# Tuning a nanobody against glutaredoxin 4

The starting design is a 118-residue nanobody that sits with all three CDR loops against glutaredoxin 4 from flowering plants (Mesangiospermae). All structures and changes in binding here come from computation, not measurement.

Target sequence: MLGHSANEPDTHDDFKPTNKLENSGLTLKDLVEQDVKDNRVMLYMKGVPDLPQCGFSSLAVRVLKQYNVPLGARNILEDPELKSAVKAFSHWPTFPQIFIKGEFIGGSDIILNMHQTGELKEKLQDISANQEKSE

Starting nanobody: QVQLVETGGGLVQAGGSLRLSCATSGFTFSRSTMGWYRQAPGKERELVASIDSLGETDYADSVKGRFTISRDNAKNTISLEMNSLKPDDTAVYYCNIFRPGRGPTENWGQGTQVTVSS

Predicted structure:
Amino acid sequence: MLGHSANEPDTHDDFKPTNKLENSGLTLKDLVEQDVKDNRVMLYMKGVPDLPQCGFSSLAVRVLKQYNVPLGARNILEDPELKSAVKAFSHWPTFPQIFIKGEFIGGSDIILNMHQTGELKEKLQDISANQEKSE
Amino acid sequence: QVQLVETGGGLVQAGGSLRLSCATSGFTFSRSTMGWYRQAPGKERELVASIDSLGETDYADSVKGRFTISRDNAKNTISLEMNSLKPDDTAVYYCNIFRPGRGPTENWGQGTQVTVSS
């Protein structure tokens, strides 16, 4: 009876109106929670990974791509309410923002430092070898 | 131990400018993300500007275009240049450090009063 959320909702449609999205803070908080749950590596950035619109967002993408892991992303420049919701969720004021395994890690400065020290490699090693399927 | 000392406030006419400074010690400043907050009487403290260790900034909509945050790693300071000041900018201004996932620390300084007269 009950389906799954996102594009395949876990409550599965019986009561939930599929063509109406509430653009409230609660709805966006749920979206952010689902994003970081659904994506082992999740990035909120200025632009998109194929076309970053800020040097710091570009840096985050370049660092993360070296690890050959699936990367979820959302562009906060076109959605001020999403930007606000992500800042509230992470308690972090700047972008990009990187989440790994549901944990807020930091922005470009933190991820670059972790890359240079080898900590990022250790944190991402099991993702590339054990990618989640059909959840 | 972390110390944060805000200076540069004062009384200014609407349309005027001020530059605030936050002197810091007791932490690795060059790796920090920091911000300026303000608190008007009877209101909650709100974030107005932030800057990360690489210089990426963010601003509240109410101050965007008028305020500029900057950092000086040689002096371990952040600054807030405030232009086109309005009476609504009247508040005590504070700086603080952001902690990943936890927001600002509980270690607030005394702040610096900014009063904008009409």

Numbering runs sequentially along each chain, with no antibody scheme, and every substitution is in the nanobody.

The nanobody's T33 and F98 rest on the target's W92 and P93, flanked by its S50 and P100. In CDR2, L54 lies across target F56, S108 and D109, S53 hydrogen-bonds to that aspartate, and D52 sits near it despite their like charges. Binder E56 forms a salt bridge with target K46, and binder D58 pairs with target K83 and K87.

## CDR2 and CDR3 against the target's aromatic rings

What happens with L54->V in CDR2 and F98->H in CDR3?

The modelled interaction gets weaker, and the starting design remains the running best. The candidate has no reliable pose, so its contacts are unknown. Valine may fall short of target F56, and histidine is a more polar partner for target W92 and P93 than phenylalanine.

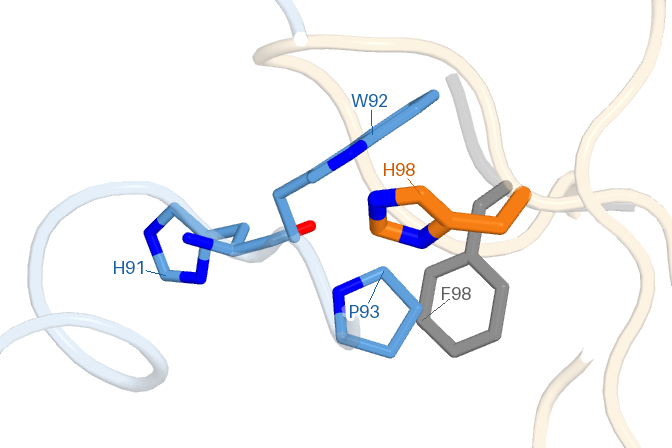
F98->H is overlaid on the earlier pose, with the old side chain gray, the new one orange, and target H91, W92 and P93 blue. Each close-up shows one of several predicted models, with close polar atoms joined by dashes; the text goes by what most predictions agree on, which may be fewer bonds.

How does CDR3 fare with F98->G and G103->D?

The calculation disfavors the pair and cannot place the candidate with confidence. Glycine removes the ring that lies on target W92 and P93, a plausible cost. Aspartate also adds a charge where the binder only grazes target H91, and the two effects cannot be separated.

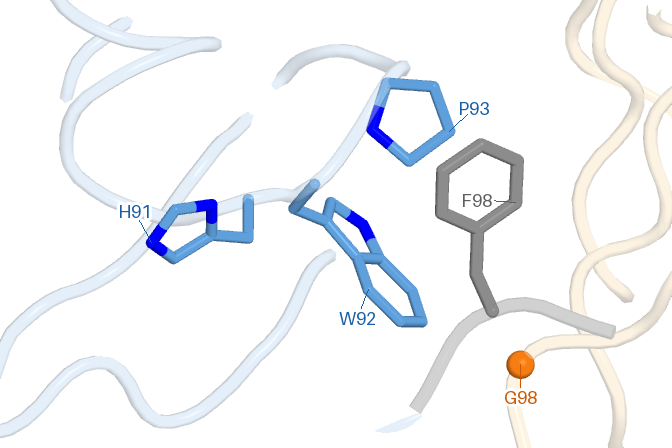
F98->G is shown on the earlier pose beside target H91, W92 and P93.

What about E56->Q in CDR2 with P100->I in CDR3?

The modelled interaction gets much stronger, and this candidate becomes the running best. Glutamine gives up the salt bridge with target K46, but stays against target F56 and T94 and hydrogen-bonds to the backbone of target F95. Its amide can donate a hydrogen bond, which a charged glutamate cannot. Isoleucine keeps proline's contacts with target W92 and F104 and also reaches I110, probably covering that hydrophobic patch more fully. Either substitution could supply most of the gain.

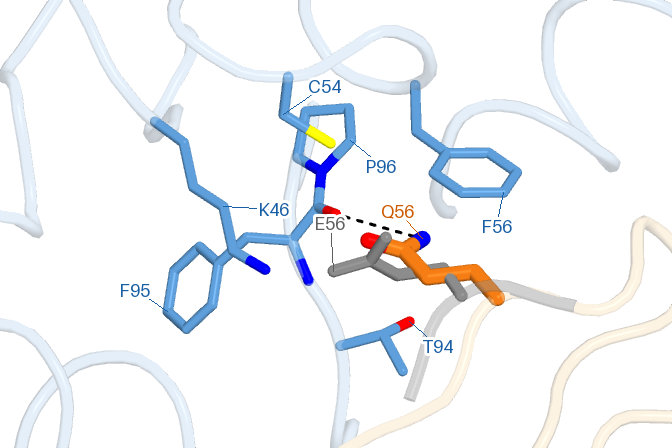
E56->Q appears among target K46, F56, T94 and F95.

What do L54->F in CDR2 and R99->S in CDR3 do?

Together they are predicted to be beneficial, and both carry forward. Phenylalanine keeps leucine's contacts with target F56, S108 and D109 and adds L59, suggesting that this surface suits a broader hydrophobic side chain. Binder S53 stops packing against target D109 but keeps a hydrogen bond to it. Position 99 stays marginal: arginine brushes target H91 and W92, and serine only W92.

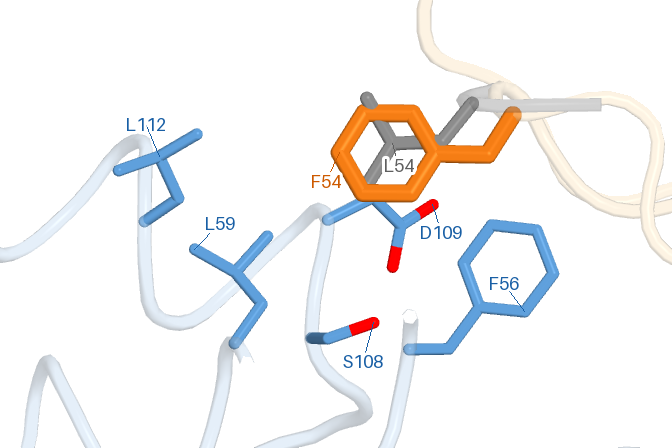
L54->F faces target F56, L59, S108 and D109.

## Around the target's W92–P93 loop and D109

How does the design respond to S50->G in CDR2 and I100->F in CDR3?

The pair is predicted to be strongly deleterious, and no dependable pose emerges. Glycine removes the small side chain that meets target P93. Phenylalanine is hydrophobic like isoleucine, but its rigid ring may not fit among target W92, F104 and I110.

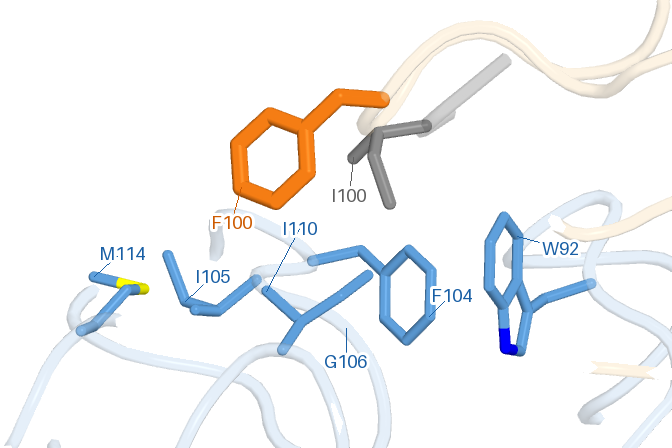
I100->F is superimposed on the earlier pose near target W92, F104 and I110.

And if S50->N comes with G101->A in CDR3?

The modelled interaction gets much weaker, with the binder's placement uncertain. Asparagine may be too large or polar for serine's spot against target P93. Binder G101 only skims target S90, H91 and F104, so any cost there may come from restricting the loop's backbone.

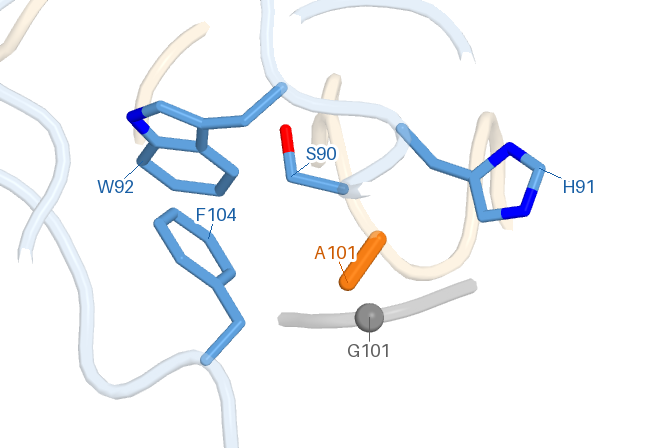
G101->A is drawn on the earlier pose with target S90, H91, W92 and F104.

What follows from S53->A in CDR2 together with F98->S?

The calculation strongly disfavors this candidate and leaves its pose unresolved. Alanine lacks the hydroxyl that can hydrogen-bond to target D109, and serine offers little of phenylalanine's surface to target W92 and P93. Either loss could account for the result.

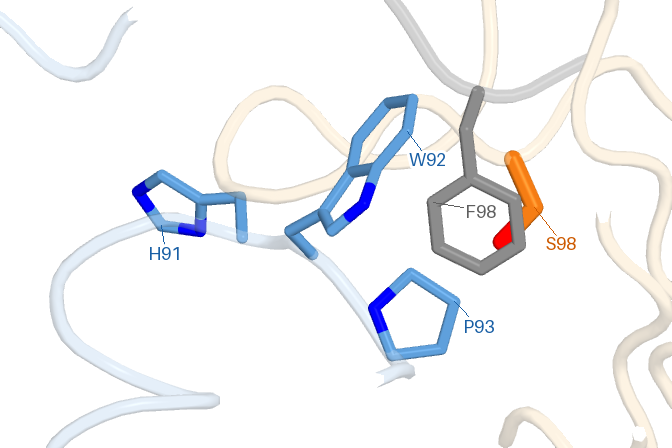
F98->S is placed on the earlier pose next to target H91, W92 and P93.

What is the effect of D52->G in CDR2 and G101->E?

It is predicted to be highly deleterious, with no trustworthy structure to inspect. Removing binder D52 might be expected to ease repulsion from target D109, but any such relief is outweighed. Glycine may loosen CDR2, or glutamate may fit poorly at the CDR3 edge near target S90, H91 and F104.

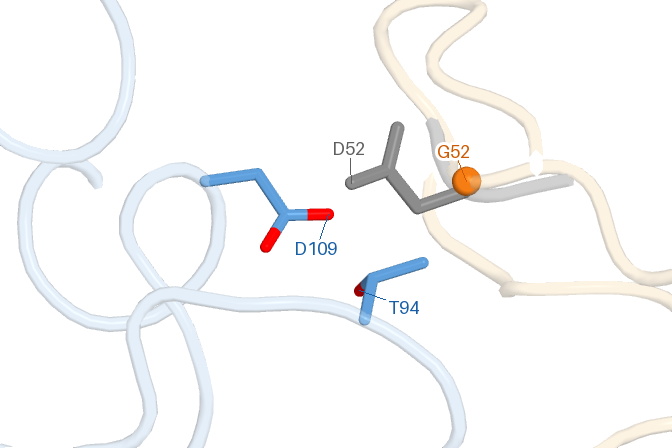
D52->G is overlaid on the earlier pose beside target T94 and D109.

Where do T33->E in CDR1 and I100->P lead?

They lead to a much weaker modelled interaction and an uncertain pose. Glutamate brings a longer, charged side chain to threonine's place against target W92 and P93, a largely nonpolar surface. Proline restores the starting residue at position 100, which presumably forfeits isoleucine's reach to target I110.

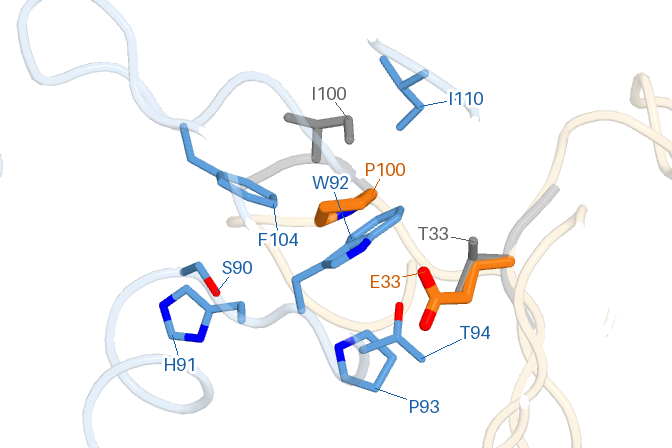
I100->P and T33->E are set on the earlier pose with target W92, P93, F104 and I110.

How do Q56->H and F98->I compare with the running best?

They are heavily disfavored by the calculation, which finds no convincing arrangement. In the running best, binder Q56 hydrogen-bonds to target K46 as well as the F95 backbone, and histidine may not reproduce that geometry. Isoleucine keeps position 98 hydrophobic but offers no flat ring to target W92 and P93.

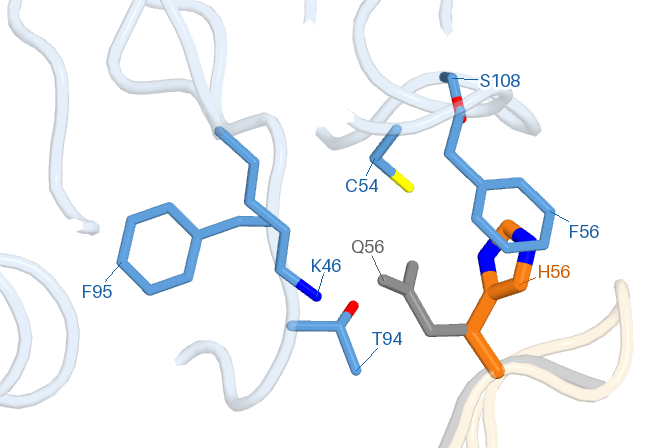
Q56->H is shown on the earlier pose among target K46, F56, T94 and F95.

What comes of S50->K with R102->P in CDR3?

The modelled interaction becomes far weaker, and the new contacts cannot be read with confidence. Lysine probably crowds the spot where serine meets target P93. Binder R102 hardly meets target H91, so proline is more likely to matter by changing the shape of CDR3.

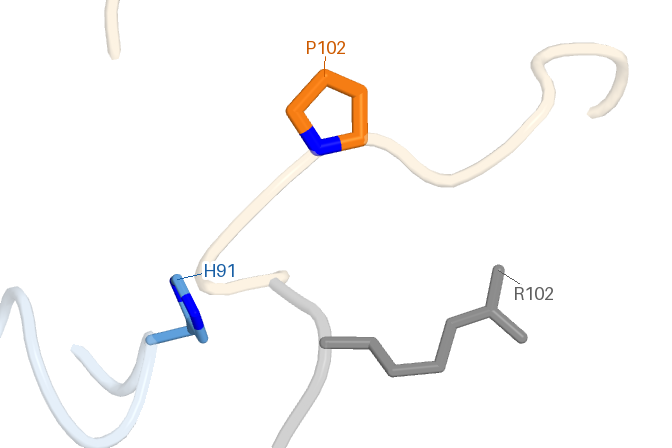
R102->P is superimposed on the earlier pose near target H91.

What if S53->T is paired with G103->Y?

This pairing is predicted to be strongly deleterious, and its pose is unreliable. Threonine keeps a hydroxyl, but its extra methyl group could disturb the hydrogen bond to target D109. Tyrosine puts a bulky ring where a flexible glycine just brushes target H91, which could also be responsible.

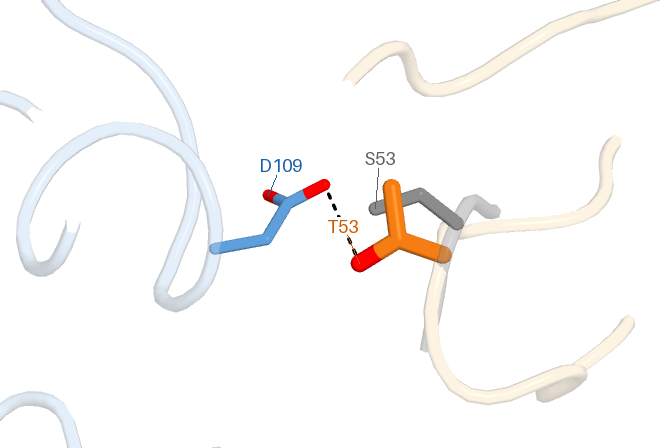
S53->T appears beside target D109.

How do R31->Q in CDR1 and S50->A turn out?

The calculation favors them, and the candidate becomes the running best. Binder R31, which hydrogen-bonds to target N113 at the start, only grazes it by this stage, and glutamine makes no persistent contact. Alanine keeps serine's contact with target P93, while binder D52 now packs against target T94 and binder D58 against P93.

A small nonpolar side chain at position 50 may let CDR2 settle closer. That would fit the earlier results, with glycine offering too little and asparagine and lysine too much, although none of these substitutions is tested alone.

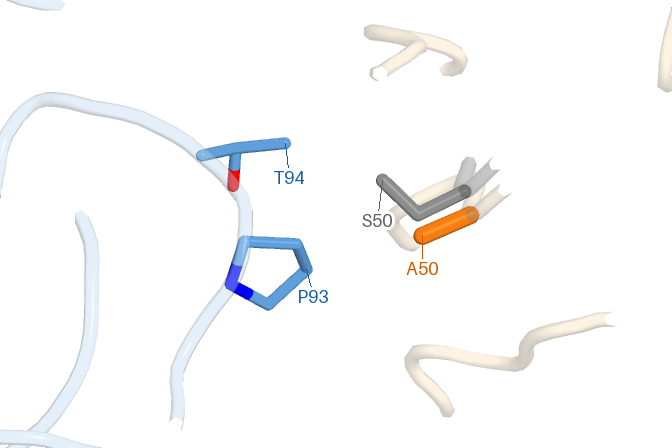
S50->A is shown with target P93 and T94.

## The CDR2 tip and the CDR3 rim

What happens when F54->G accompanies G103->R?

The modelled interaction gets much weaker. Glycine holds none of phenylalanine's contacts with target F56, L59, S108 and D109. Binder D52 also loses its hydrogen bond and packing with target T94, binder D58 leaves target P93, and binder K64 comes near the like-charged target K83. Arginine at 103 grazes target H91 just as glycine does, so the missing ring is the likelier cause.

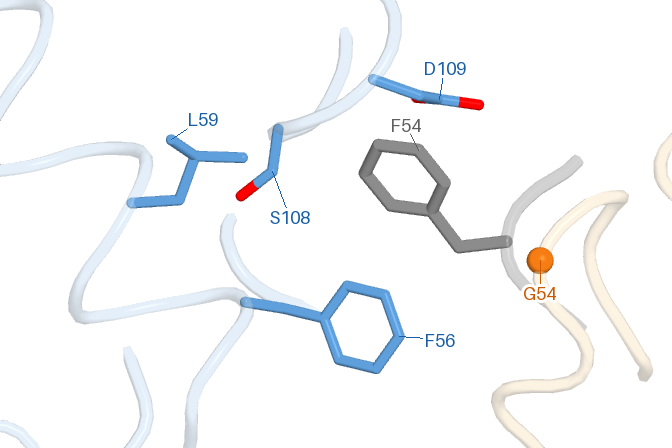
F54->G is drawn opposite target F56, L59, S108 and D109.

What about F54->L and Q56->E, which restore two starting residues?

The pair is predicted to be deleterious. Leucine no longer reaches target L59, and glutamate trades the hydrogen bond to the target's F95 backbone for the salt bridge with K46. Binder D52 shifts its contact from target T94 to the like-charged D109, and binder K64 again nears target K83. Since I100 and S99 stay in the binder, this supports F54 and Q56 as a useful pair in their own right. Gaining a salt bridge does not guarantee a better prediction.

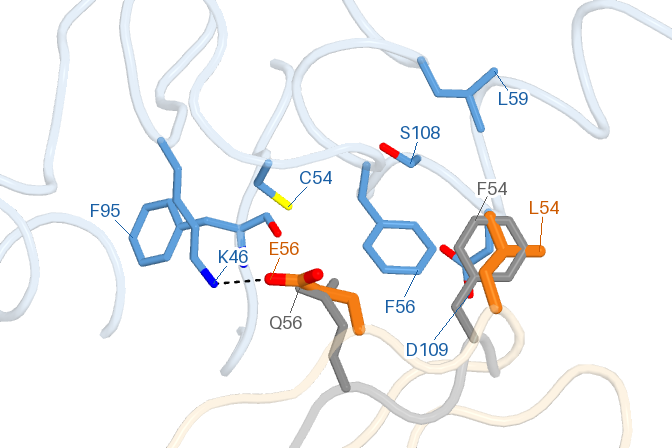
Q56->E and F54->L appear with target K46, F56, L59, F95 and D109.

And how does F54->L fare with R102->Y?

This combination is strongly disfavored by the calculation. Leucine again misses target L59. Binder S53 gains packing against target D109, but binder D52 and D58 lose their contacts with target T94 and P93, respectively. At position 102, arginine skims target S90 and H91 and tyrosine only H91, a difference that does little to explain the size of the drop.

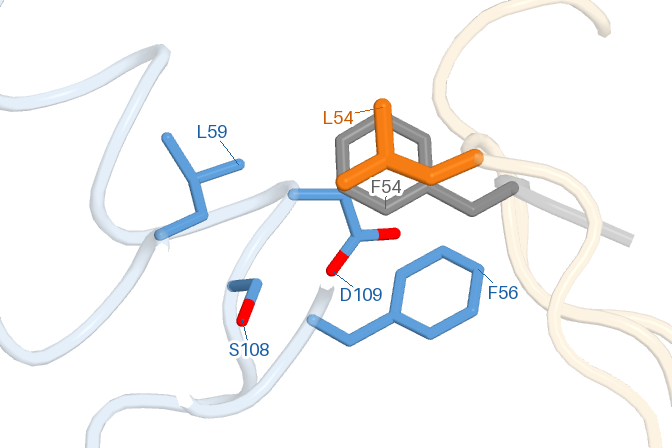
F54->L is shown against target F56, L59, S108 and D109.

What results from S53->G and G101->N?

A much weaker modelled interaction results, leaving the running best unchanged. Glycine at 53 still hydrogen-bonds to target D109, but through its backbone, and binder D52 and D58 no longer pack against target T94 and P93. Asparagine at 101 keeps the same faint contacts with target S90, H91 and F104. The contacts explain this only partly; the lost hydroxyl or altered loop flexibility may contribute.

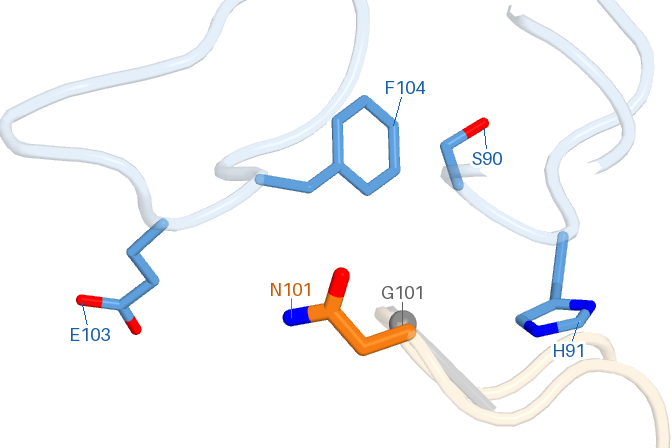
G101->N lies near target S90, H91, E103 and F104.

## The whole interface

The best design overall carries R31->Q, S50->A, L54->F, E56->Q, R99->S and P100->I. Its modelled interaction is much stronger than the starting design's, and its interface is predicted with confidence.

Final nanobody: QVQLVETGGGLVQAGGSLRLSCATSGFTFSQSTMGWYRQAPGKERELVAAIDSFGQTDYADSVKGRFTISRDNAKNTISLEMNSLKPDDTAVYYCNIFSIGRGPTENWGQGTQVTVSS

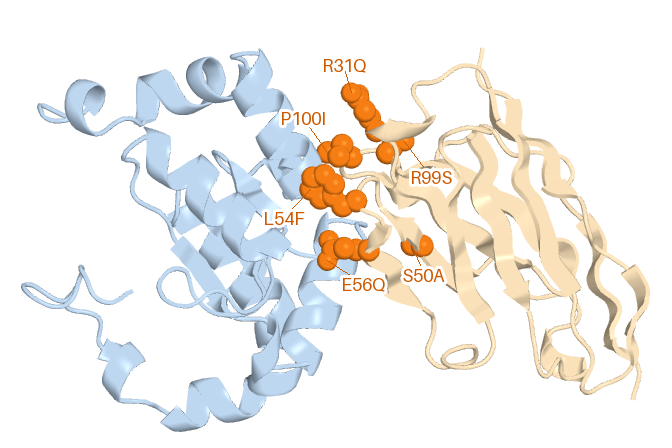
The final complex shows the target in pale blue and the binder in pale orange, with side chains that differ from the start as orange spheres.

The predictions favor a binder that covers the target's nonpolar surfaces with side chains of matching size. At target W92 and P93, that means a compact T33, an aromatic F98 and a small A50. Beside them, the binder's branched I100 spans target W92, F104 and I110, while the ring of its F54 covers target F56 and reaches L59.

The favored polar contacts come from CDR2: a neutral amide at 56 for the target's F95 backbone, a serine at 53 for target D109, and aspartates at 52 and 58 for target T94 and K87.

Because the substitutions come in pairs, the cautions for single positions are inferences. The calculation disfavors candidates that replace binder F98, shrink position 54, charge position 33, put proline or phenylalanine at 100, or give position 50 a large side chain or none. It also disfavors every candidate that alters the binder's G101, R102 or G103, so that stretch is best left intact even though it makes little contact with the target.